Nanobody variants against a Fusobacterium Panacea domain protein

The target is the antitoxin SocA-like Panacea domain-containing protein from Fusobacterium.

Target sequence: MERILDIAKYLTKKYKDEKKEEIDELKLHKILYFSQKEYIMLINDFLFEEDFEGWYLGSINKLVRKEYKSIKMGKEDISLKDIEKKIIDRVFDRYKDMDSYKLSDLSHKEYSWIKSRIGLKRGEKGNQKLLKEDIKIDAERYKKQLIADKKEELLEI

Starting nanobody, numbered sequentially: EVQLLESGGGEVQPGGSLRLSCAASGFTISDRAISWYRQAPGKQREWVSVIAFLDITFYAESVKGRFTISRDNAKNTLYLQMSSLRAEDTAVYYCAKPKEIGTKSGELYWGQGTLVTVKP

Modelled complex:
């Protein structure tokens, strides 16, 4: 079991240290998802091997959900590789101040989540995995968007 | 086949500067994450810097503000400009590239390394 609990503990401590309040579970799960996508986009590798499920309010990891109370009570420093920490911090800084339901709305635009919801009725909890291949597609789509945005910025009349 | 060839190491005085090069073949560096690592005598290999997609860069805290990673896509070459060098920067420097996504996490292609010695 690679790293998702360690990363969740790191994020929880970082949030409490910076914001002086506990990170809510919805925000924690979304920052974990966006960290995985960012790492794939930047490094072309998985940050962690654990999977997400496509729940009504977005991507959820069942182990993090199960251990959420224990994760918040932890006080130990978590050892992450420096490169991982830098990329996780980039994602954390991007979303730390965003409303958690706005983060949920952003996650609903992800192809991997949308695909995991196929066959479910509106509001149904769901339990289908976000496939790693689909998260890779989300990362590739994000790359293409950033390339297109950069080309548009470079165009002058 | 992926090959990474480091050069530019040598001896330098404290406070001095040095530029390392890594010639890449077998892939195009413009679209890839490519990193510098270093290994001091008797220590574990440690990450120094990475240049990633769209030239987004990250640095280890120990070198931030002193080292600059860059690449020349036309020459398929990665660079590390080192300045304000210190004795603790003495190490063999390696460039490295992640292997294909789907291999075990953390697997890298490595160069053979180039020695940097900062004299006392």
């Amino acid at each position: 079991m690679e790293r998702i609990l360690d990363i969740a503990k790191y994020l929880t401590k970082k949030y409490k240290d910076e914001k002086k309040e506990e990170i809510d579970e919805l925000k924690l799960h979304k920052i974990l998802y966006f960290s995985q996508k960012e790492y794939i986009m930047l490094i072309n590798d998985f940050l962690f091997e654990e999977d997400f499920e496509g729940w009504y309010l977005g991507s959820i990891n069942k182990l993090v959900r199960k251990e959420y109370k224990s994760i918040k009570m932890g006080k130990e420093d978590i050892s992450l590789k420096d490169i991982e920490k830098k990329i996780i911090d980039r994602v954390f800084d991007r979303y730390k101040d965003m409303d958690s339901y706005k983060l949920s709305d952003l996650s609903h635009k992800e192809y991997s989540w949308i695909k995991s919801r196929i066959g479910l009725k509106r509001g149904e909890k769901g339990n289908q995995k976000l496939l790693k291949e689909d998260i890779k597609i989300d990362a590739e789509r994000y790359k293409k968007q950033l390339i297109a945005d950069k080309k548009e910025e470079l165009l002058e009349i | 086949e992926v090959q990474l060839l480091e050069s530019g190491g040598g001896e330098v005085q404290p406070g001095g500067s040095l530029r390392l090069s890594c010639a890449a073949s077998g892939f195009t560096i413009s679209d890839r994450a490519i990193s510098w690592y270093r290994q001091a005598p008797g220590k574990q290999r440690e990450w120094v810097s990475v240049i990633a997609f769209l030239d987004i860069t990250f640095y280890a805290e120990s070198v931030k503000g002193r080292f600059t990673i860059s690449r020349d896509n036309a020459k398929n070459t990665l660079y590390l400009q080192m300045s304000s060098l210190r004795a603790e920067d003495t190490a063999v420097y390696y460039c490295a590239k992640p292997k294909e996504i789907g291999t075990k996490s953390g697997e890298l292609y490595w160069g053979q390394g180039t020695l940097v010695t900062v004299k006392p």

All structures and binding outcomes described here are computed, not measured.

Q: What happens when the binder's Leu54, in CDR2, changes to Tyr?

A: The edit is predicted to be very damaging. Leu54 rests against target Leu146, whereas the Tyr design has no reliable bound arrangement. A larger, more polar ring may fit poorly against this helix. The starting nanobody remains the baseline.

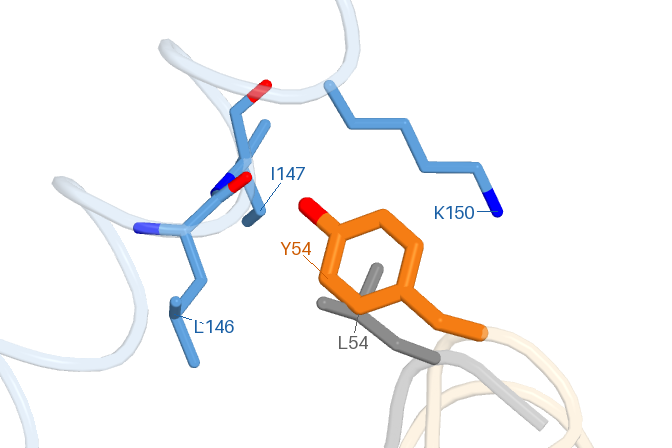
Leu54 to Tyr, overlaid on the baseline pose, with the old side chain gray, the new one orange, and target Leu146, Ile147 and Lys150 blue. Throughout, dashed lines are the polar contacts of just the one model drawn; only those that persist from model to model count as bonds in the text.

Q: How does Ile101 to Leu, in the binder's CDR3, fare?

A: The predicted effect is positive. Ile101 touches target Ile40, Asn44, Asp45, Phe46 and Lys136, while Leu101 makes no consistent contact in this model, so the contacts do not explain the gain. This design becomes the baseline.

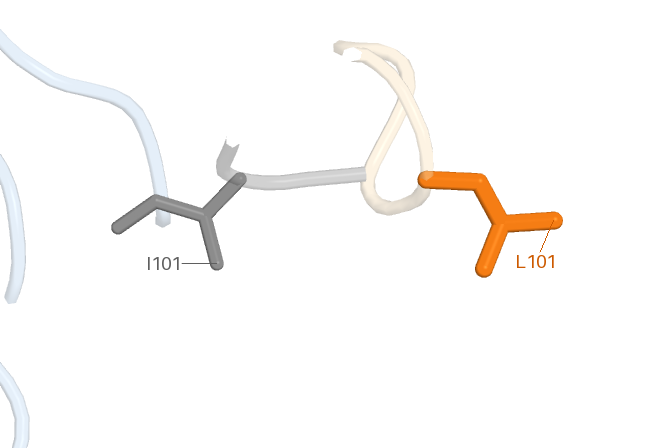
Ile101 to Leu, with the earlier binder overlaid on the new pose.

Q: What does Phe58 to Thr do in CDR2?

A: It is predicted to destabilize the complex severely. Phe58 lies against target Leu42, Lys86, Ile87 and Arg90, and with Thr the binder cannot be placed with confidence. A small polar residue probably cannot cover the same surface.

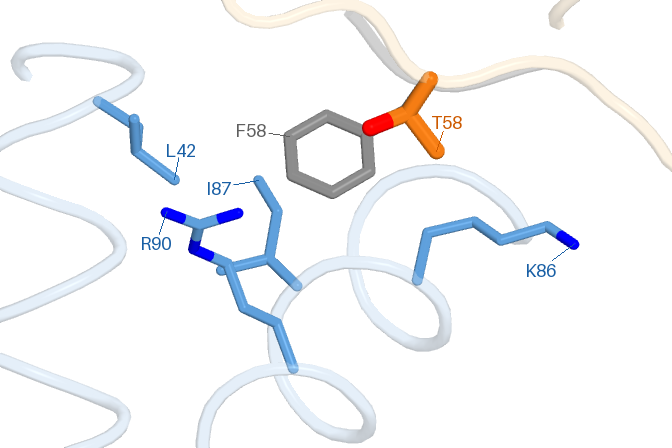
Phe58 to Thr on the baseline pose, beside target Leu42, Lys86, Ile87 and Arg90.

Q: What if Leu54 to Phe is paired with Ser105 to Met in CDR3?

A: The pair is predicted to be damaging. Phe54 keeps target Leu146 and adds Met41 and Ile147. Met105 spreads along target residues Phe46 to Glu49 but gives up serine's hydrogen bonds to Glu49. Other contacts come and go across the interface, and neither edit can be blamed alone.

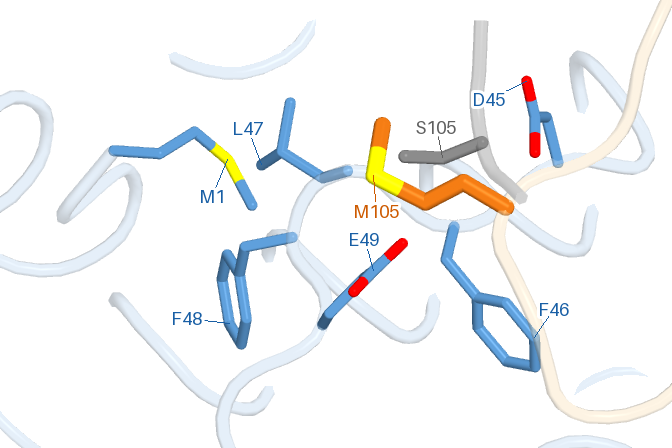
Ser105 to Met beside the target loop from Asp45 to Glu49.

Q: How does Phe53 to Tyr, in CDR2, compare with the baseline?

A: The predicted effect is negative. Both rings touch target Met41, Leu42 and Lys143, but Tyr53 loses Ile147 while gaining a backbone hydrogen bond with Leu42. The added hydroxyl may suit this largely nonpolar patch poorly.

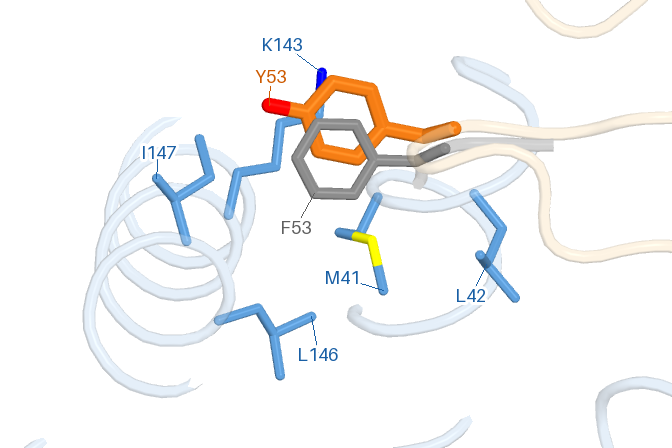
Phe53 to Tyr among target Met41, Leu42, Lys143 and Ile147.

Q: What follows from changing the binder's Phe58 to Val?

A: This is predicted to be highly damaging. No dependable pose emerges without the ring that meets target Leu42, Lys86, Ile87 and Arg90. Since Val and Thr both fare badly, being nonpolar seems insufficient here without the ring's size and shape.

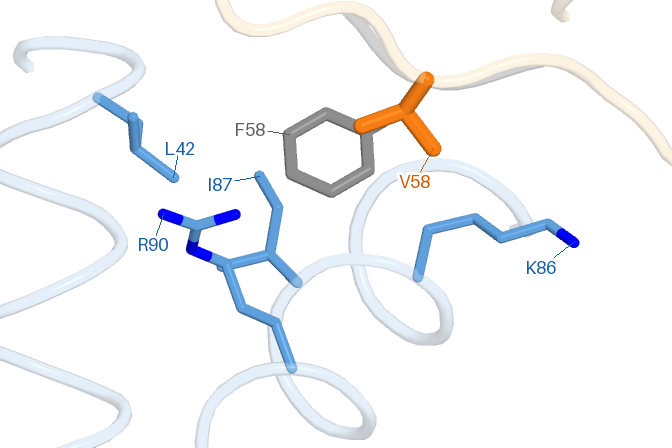
Phe58 to Val on the baseline pose, beside target Leu42, Lys86, Ile87 and Arg90.

Q: What about Ala33 to Tyr, in CDR1?

A: The predicted effect is strongly negative. Ala33 sets its methyl group against target Ile43, and the Tyr design yields no trustworthy complex. There is probably too little room for a ring.

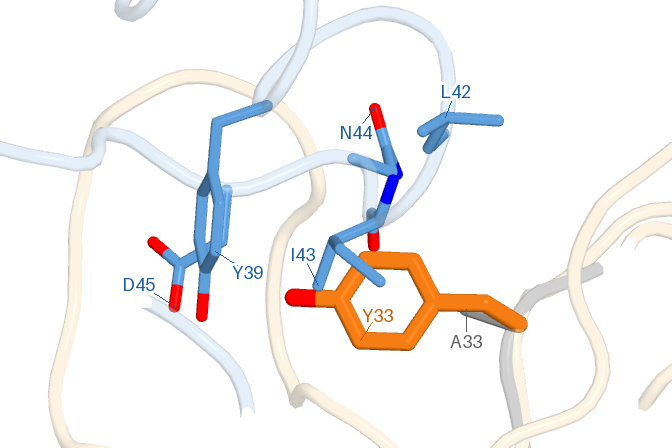
Ala33 to Tyr on the baseline pose, near target Tyr39, Leu42, Ile43 and Asn44.

Q: And the binder's Ala33 to Phe?

A: It too is predicted to destabilize the complex greatly. Alanine's contact with target Ile43 again gives way to an uncertain pose. Phe has no hydroxyl, which points to bulk as the shared problem.

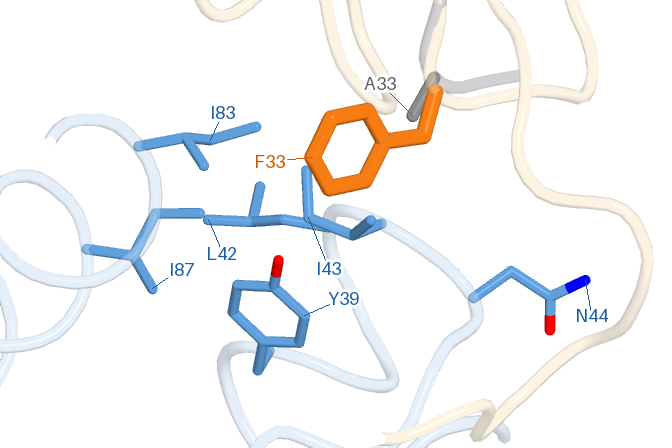
Ala33 to Phe on the baseline pose, near target Leu42, Ile43, Ile83 and Ile87.

Q: What does Lys104 to Gly do in CDR3?

A: The edit is predicted to be damaging. Lys104 only grazes target Asp45 and Glu49. Gly104 gains a backbone hydrogen bond to Asp45, but neighbouring binder Ser105 loses its contacts with target Phe46 and Glu49. Glycine's flexibility may unsettle the loop.

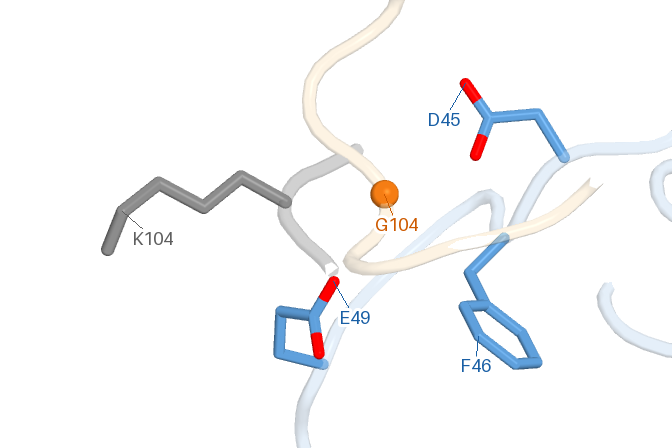
Lys104 to Gly near target Asp45, Phe46 and Glu49.

Q: How does the binder respond to Ser105 to Asp?

A: The predicted effect is strongly negative. Ser105 touches target Phe46 and hydrogen-bonds to Glu49, whereas Asp105 holds no lasting contact and the binder shifts. Repulsion from the target's acidic Asp45 and Glu49 is a plausible cause.

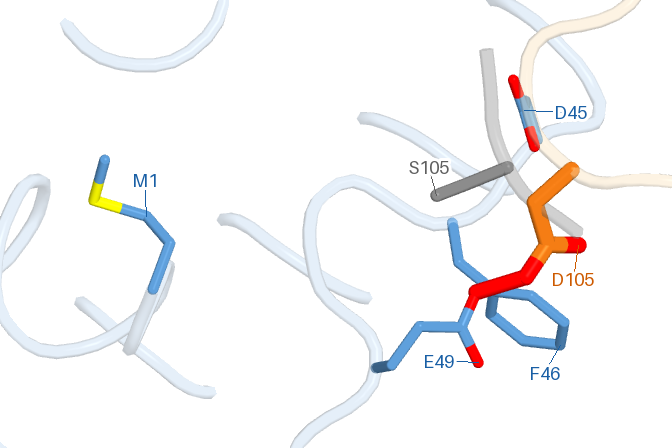
Ser105 to Asp near target Asp45, Phe46 and Glu49.

Q: What if Phe53 to Tyr comes with Glu100 to Arg in CDR3?

A: Together they are predicted to be very damaging. Tyr53 keeps target Lys143 and Ile147 and forms a backbone hydrogen bond with Leu42, but loses packing against Met41 and Leu42. Arg100 merely brushes target Asn44, to which Glu100 hydrogen-bonds. Tyr53 alone costs less, suggesting that Arg100 adds to the harm.

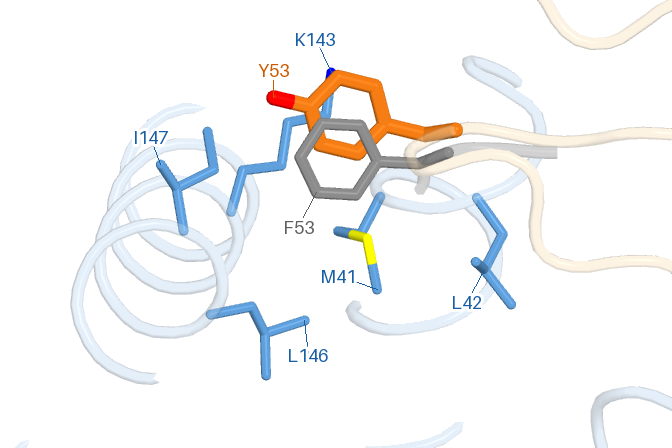
Phe53 to Tyr beside target Met41, Leu42, Lys143 and Ile147.

Q: What happens when the binder's Ser105 changes to Pro?

A: The edit is predicted to stabilize the complex. Pro105 sits against target Phe46 and Glu49 without serine's hydrogen bonds, so those bonds appear dispensable. Its rigid ring may hold CDR3 in a suitable shape. The baseline now carries Leu101 and Pro105.

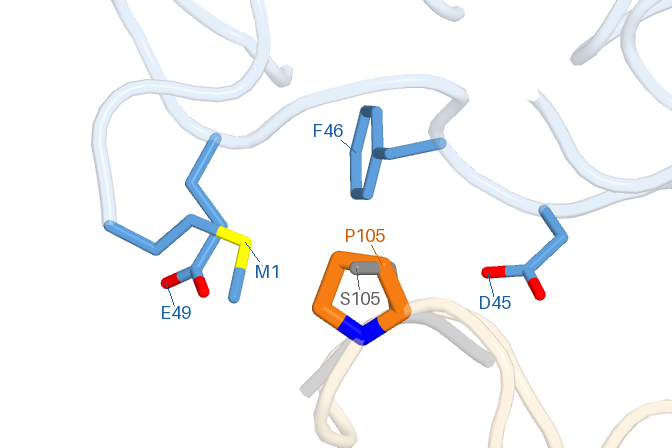
Ser105 to Pro near target Asp45, Phe46 and Glu49.

Q: How does Tyr59 to Arg fare in CDR2?

A: It is predicted to be tolerated, with essentially no change. Either residue only skims target Lys86, which may explain the indifference, although binder Ile56 loses contact with target Arg90. The baseline keeps Tyr59.

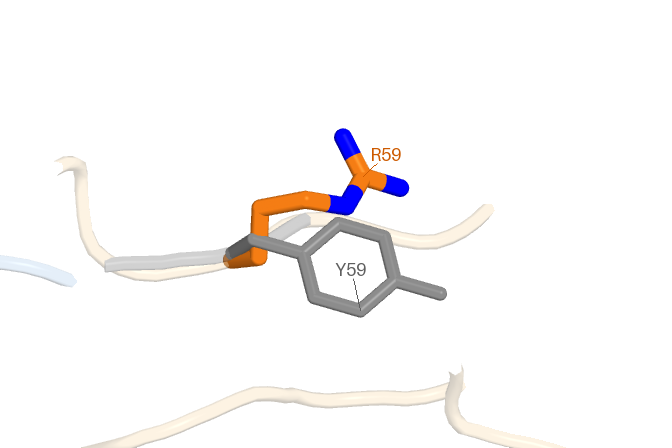
A close view of Tyr59 to Arg.

Q: What comes of Asp31 to Asn in CDR1 together with Gly106 to Thr in CDR3?

A: The pair is predicted to be advantageous. Neither residue at 31 contacts the target consistently. Thr106 retains glycine's backbone hydrogen bond to target Asp45 and adds packing there. Binder Pro98 also meets Asp45, while binder Gly102 and Thr103 gain backbone hydrogen bonds to target Lys136 and Lys132, respectively. The new contacts lie in CDR3, but the credit cannot be divided between the edits. Both join the baseline.

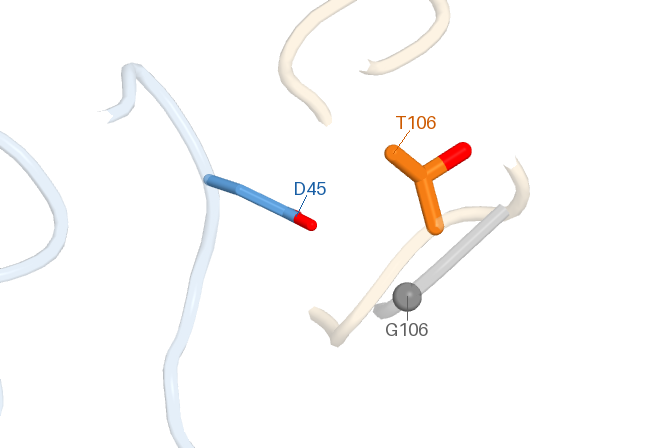
Gly106 to Thr beside target Asp45.

Q: What does the binder's Leu101 to Trp do?

A: It is predicted to destabilize the complex sharply. In the current baseline, Leu101 touches target Asn44, Asp45, Phe46 and Lys136. Trp adds target Ile40, and binder Thr106 gains a hydrogen bond to Asp45. However, binder Phe53 and Gly102 lose backbone hydrogen bonds, and binder Pro98 loses its packing. The large ring may displace its surroundings.

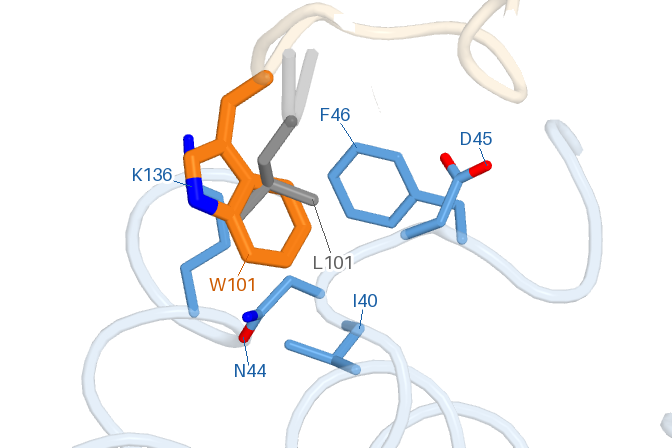
Leu101 to Trp among target Ile40, Asn44, Asp45, Phe46 and Lys136.

Q: How does Thr106 to Ser, in CDR3, compare?

A: The predicted effect is about neutral. Ser keeps the backbone hydrogen bond to target Asp45 and trades threonine's packing for another hydrogen bond there, apparently an even exchange. Thr106 stays.

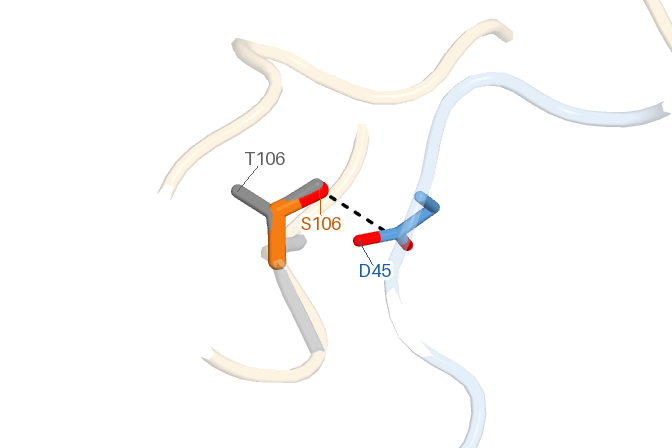
Thr106 to Ser beside target Asp45.

Q: What about Thr103 to Leu, in the same binder loop?

A: The edit is predicted to be severely damaging. Leu103 still touches target Lys132 but loses the backbone hydrogen bond to it. Binder Pro98 leaves target Asp45, although binder Val50 gains target Ile43. A larger nonpolar side chain may shift the loop on this charged surface.

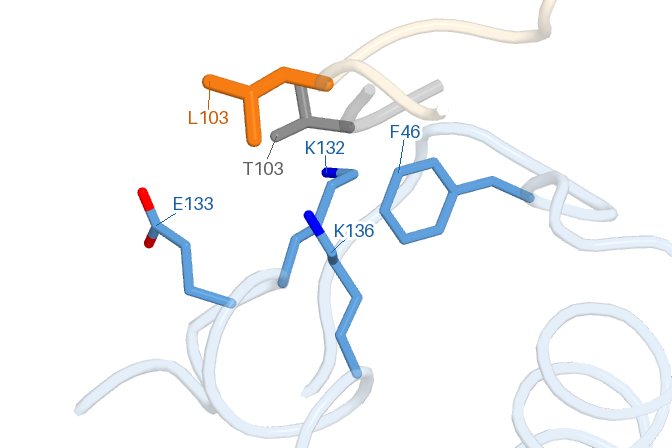
Thr103 to Leu near target Phe46, Lys132, Glu133 and Lys136.

The best design carries Asp31 to Asn, Ile101 to Leu, Ser105 to Pro and Gly106 to Thr. Relative to the start, their combined predicted effect is strongly positive, and the interface is modelled with confidence.

Final sequence: EVQLLESGGGEVQPGGSLRLSCAASGFTISNRAISWYRQAPGKQREWVSVIAFLDITFYAESVKGRFTISRDNAKNTLYLQMSSLRAEDTAVYYCAKPKELGTKPTELYWGQGTLVTVKP

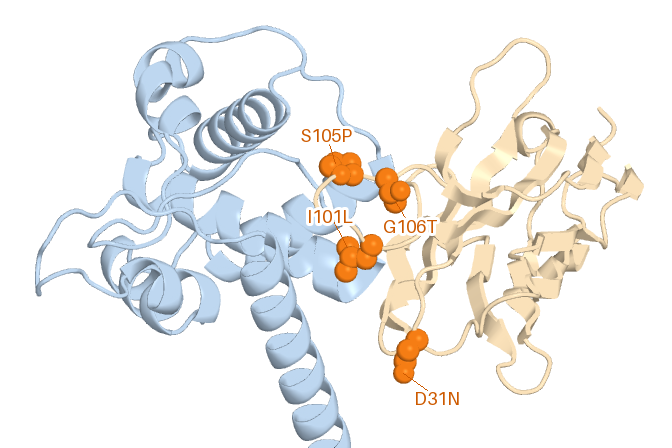
The final complex, with the target pale blue, the binder pale orange and the edited side chains as orange spheres.

The predictions favor a largely nonpolar binder face against the target's helices. Binder Phe58 covers target Leu42, Lys86, Ile87 and Arg90, while binder Phe53 and Leu54 reach the helix bearing Lys143, Leu146 and Ile147. A small Ala33 fits against target Ile43. Framework Trp47 and Glu61, neither varied here, add packing and a salt bridge at target Lys86.

In CDR3, the predictions favor medium-sized Leu101, rigid Pro105 and Thr or Ser at 106 along the target loop from Asn44 to Glu49, with binder Thr103 meeting target Lys132. They argue against aromatic rings at binder positions 33 and 101, Tyr at 53 or 54, small side chains at 58, Leu at 103, Gly at 104 and negative charge at 105.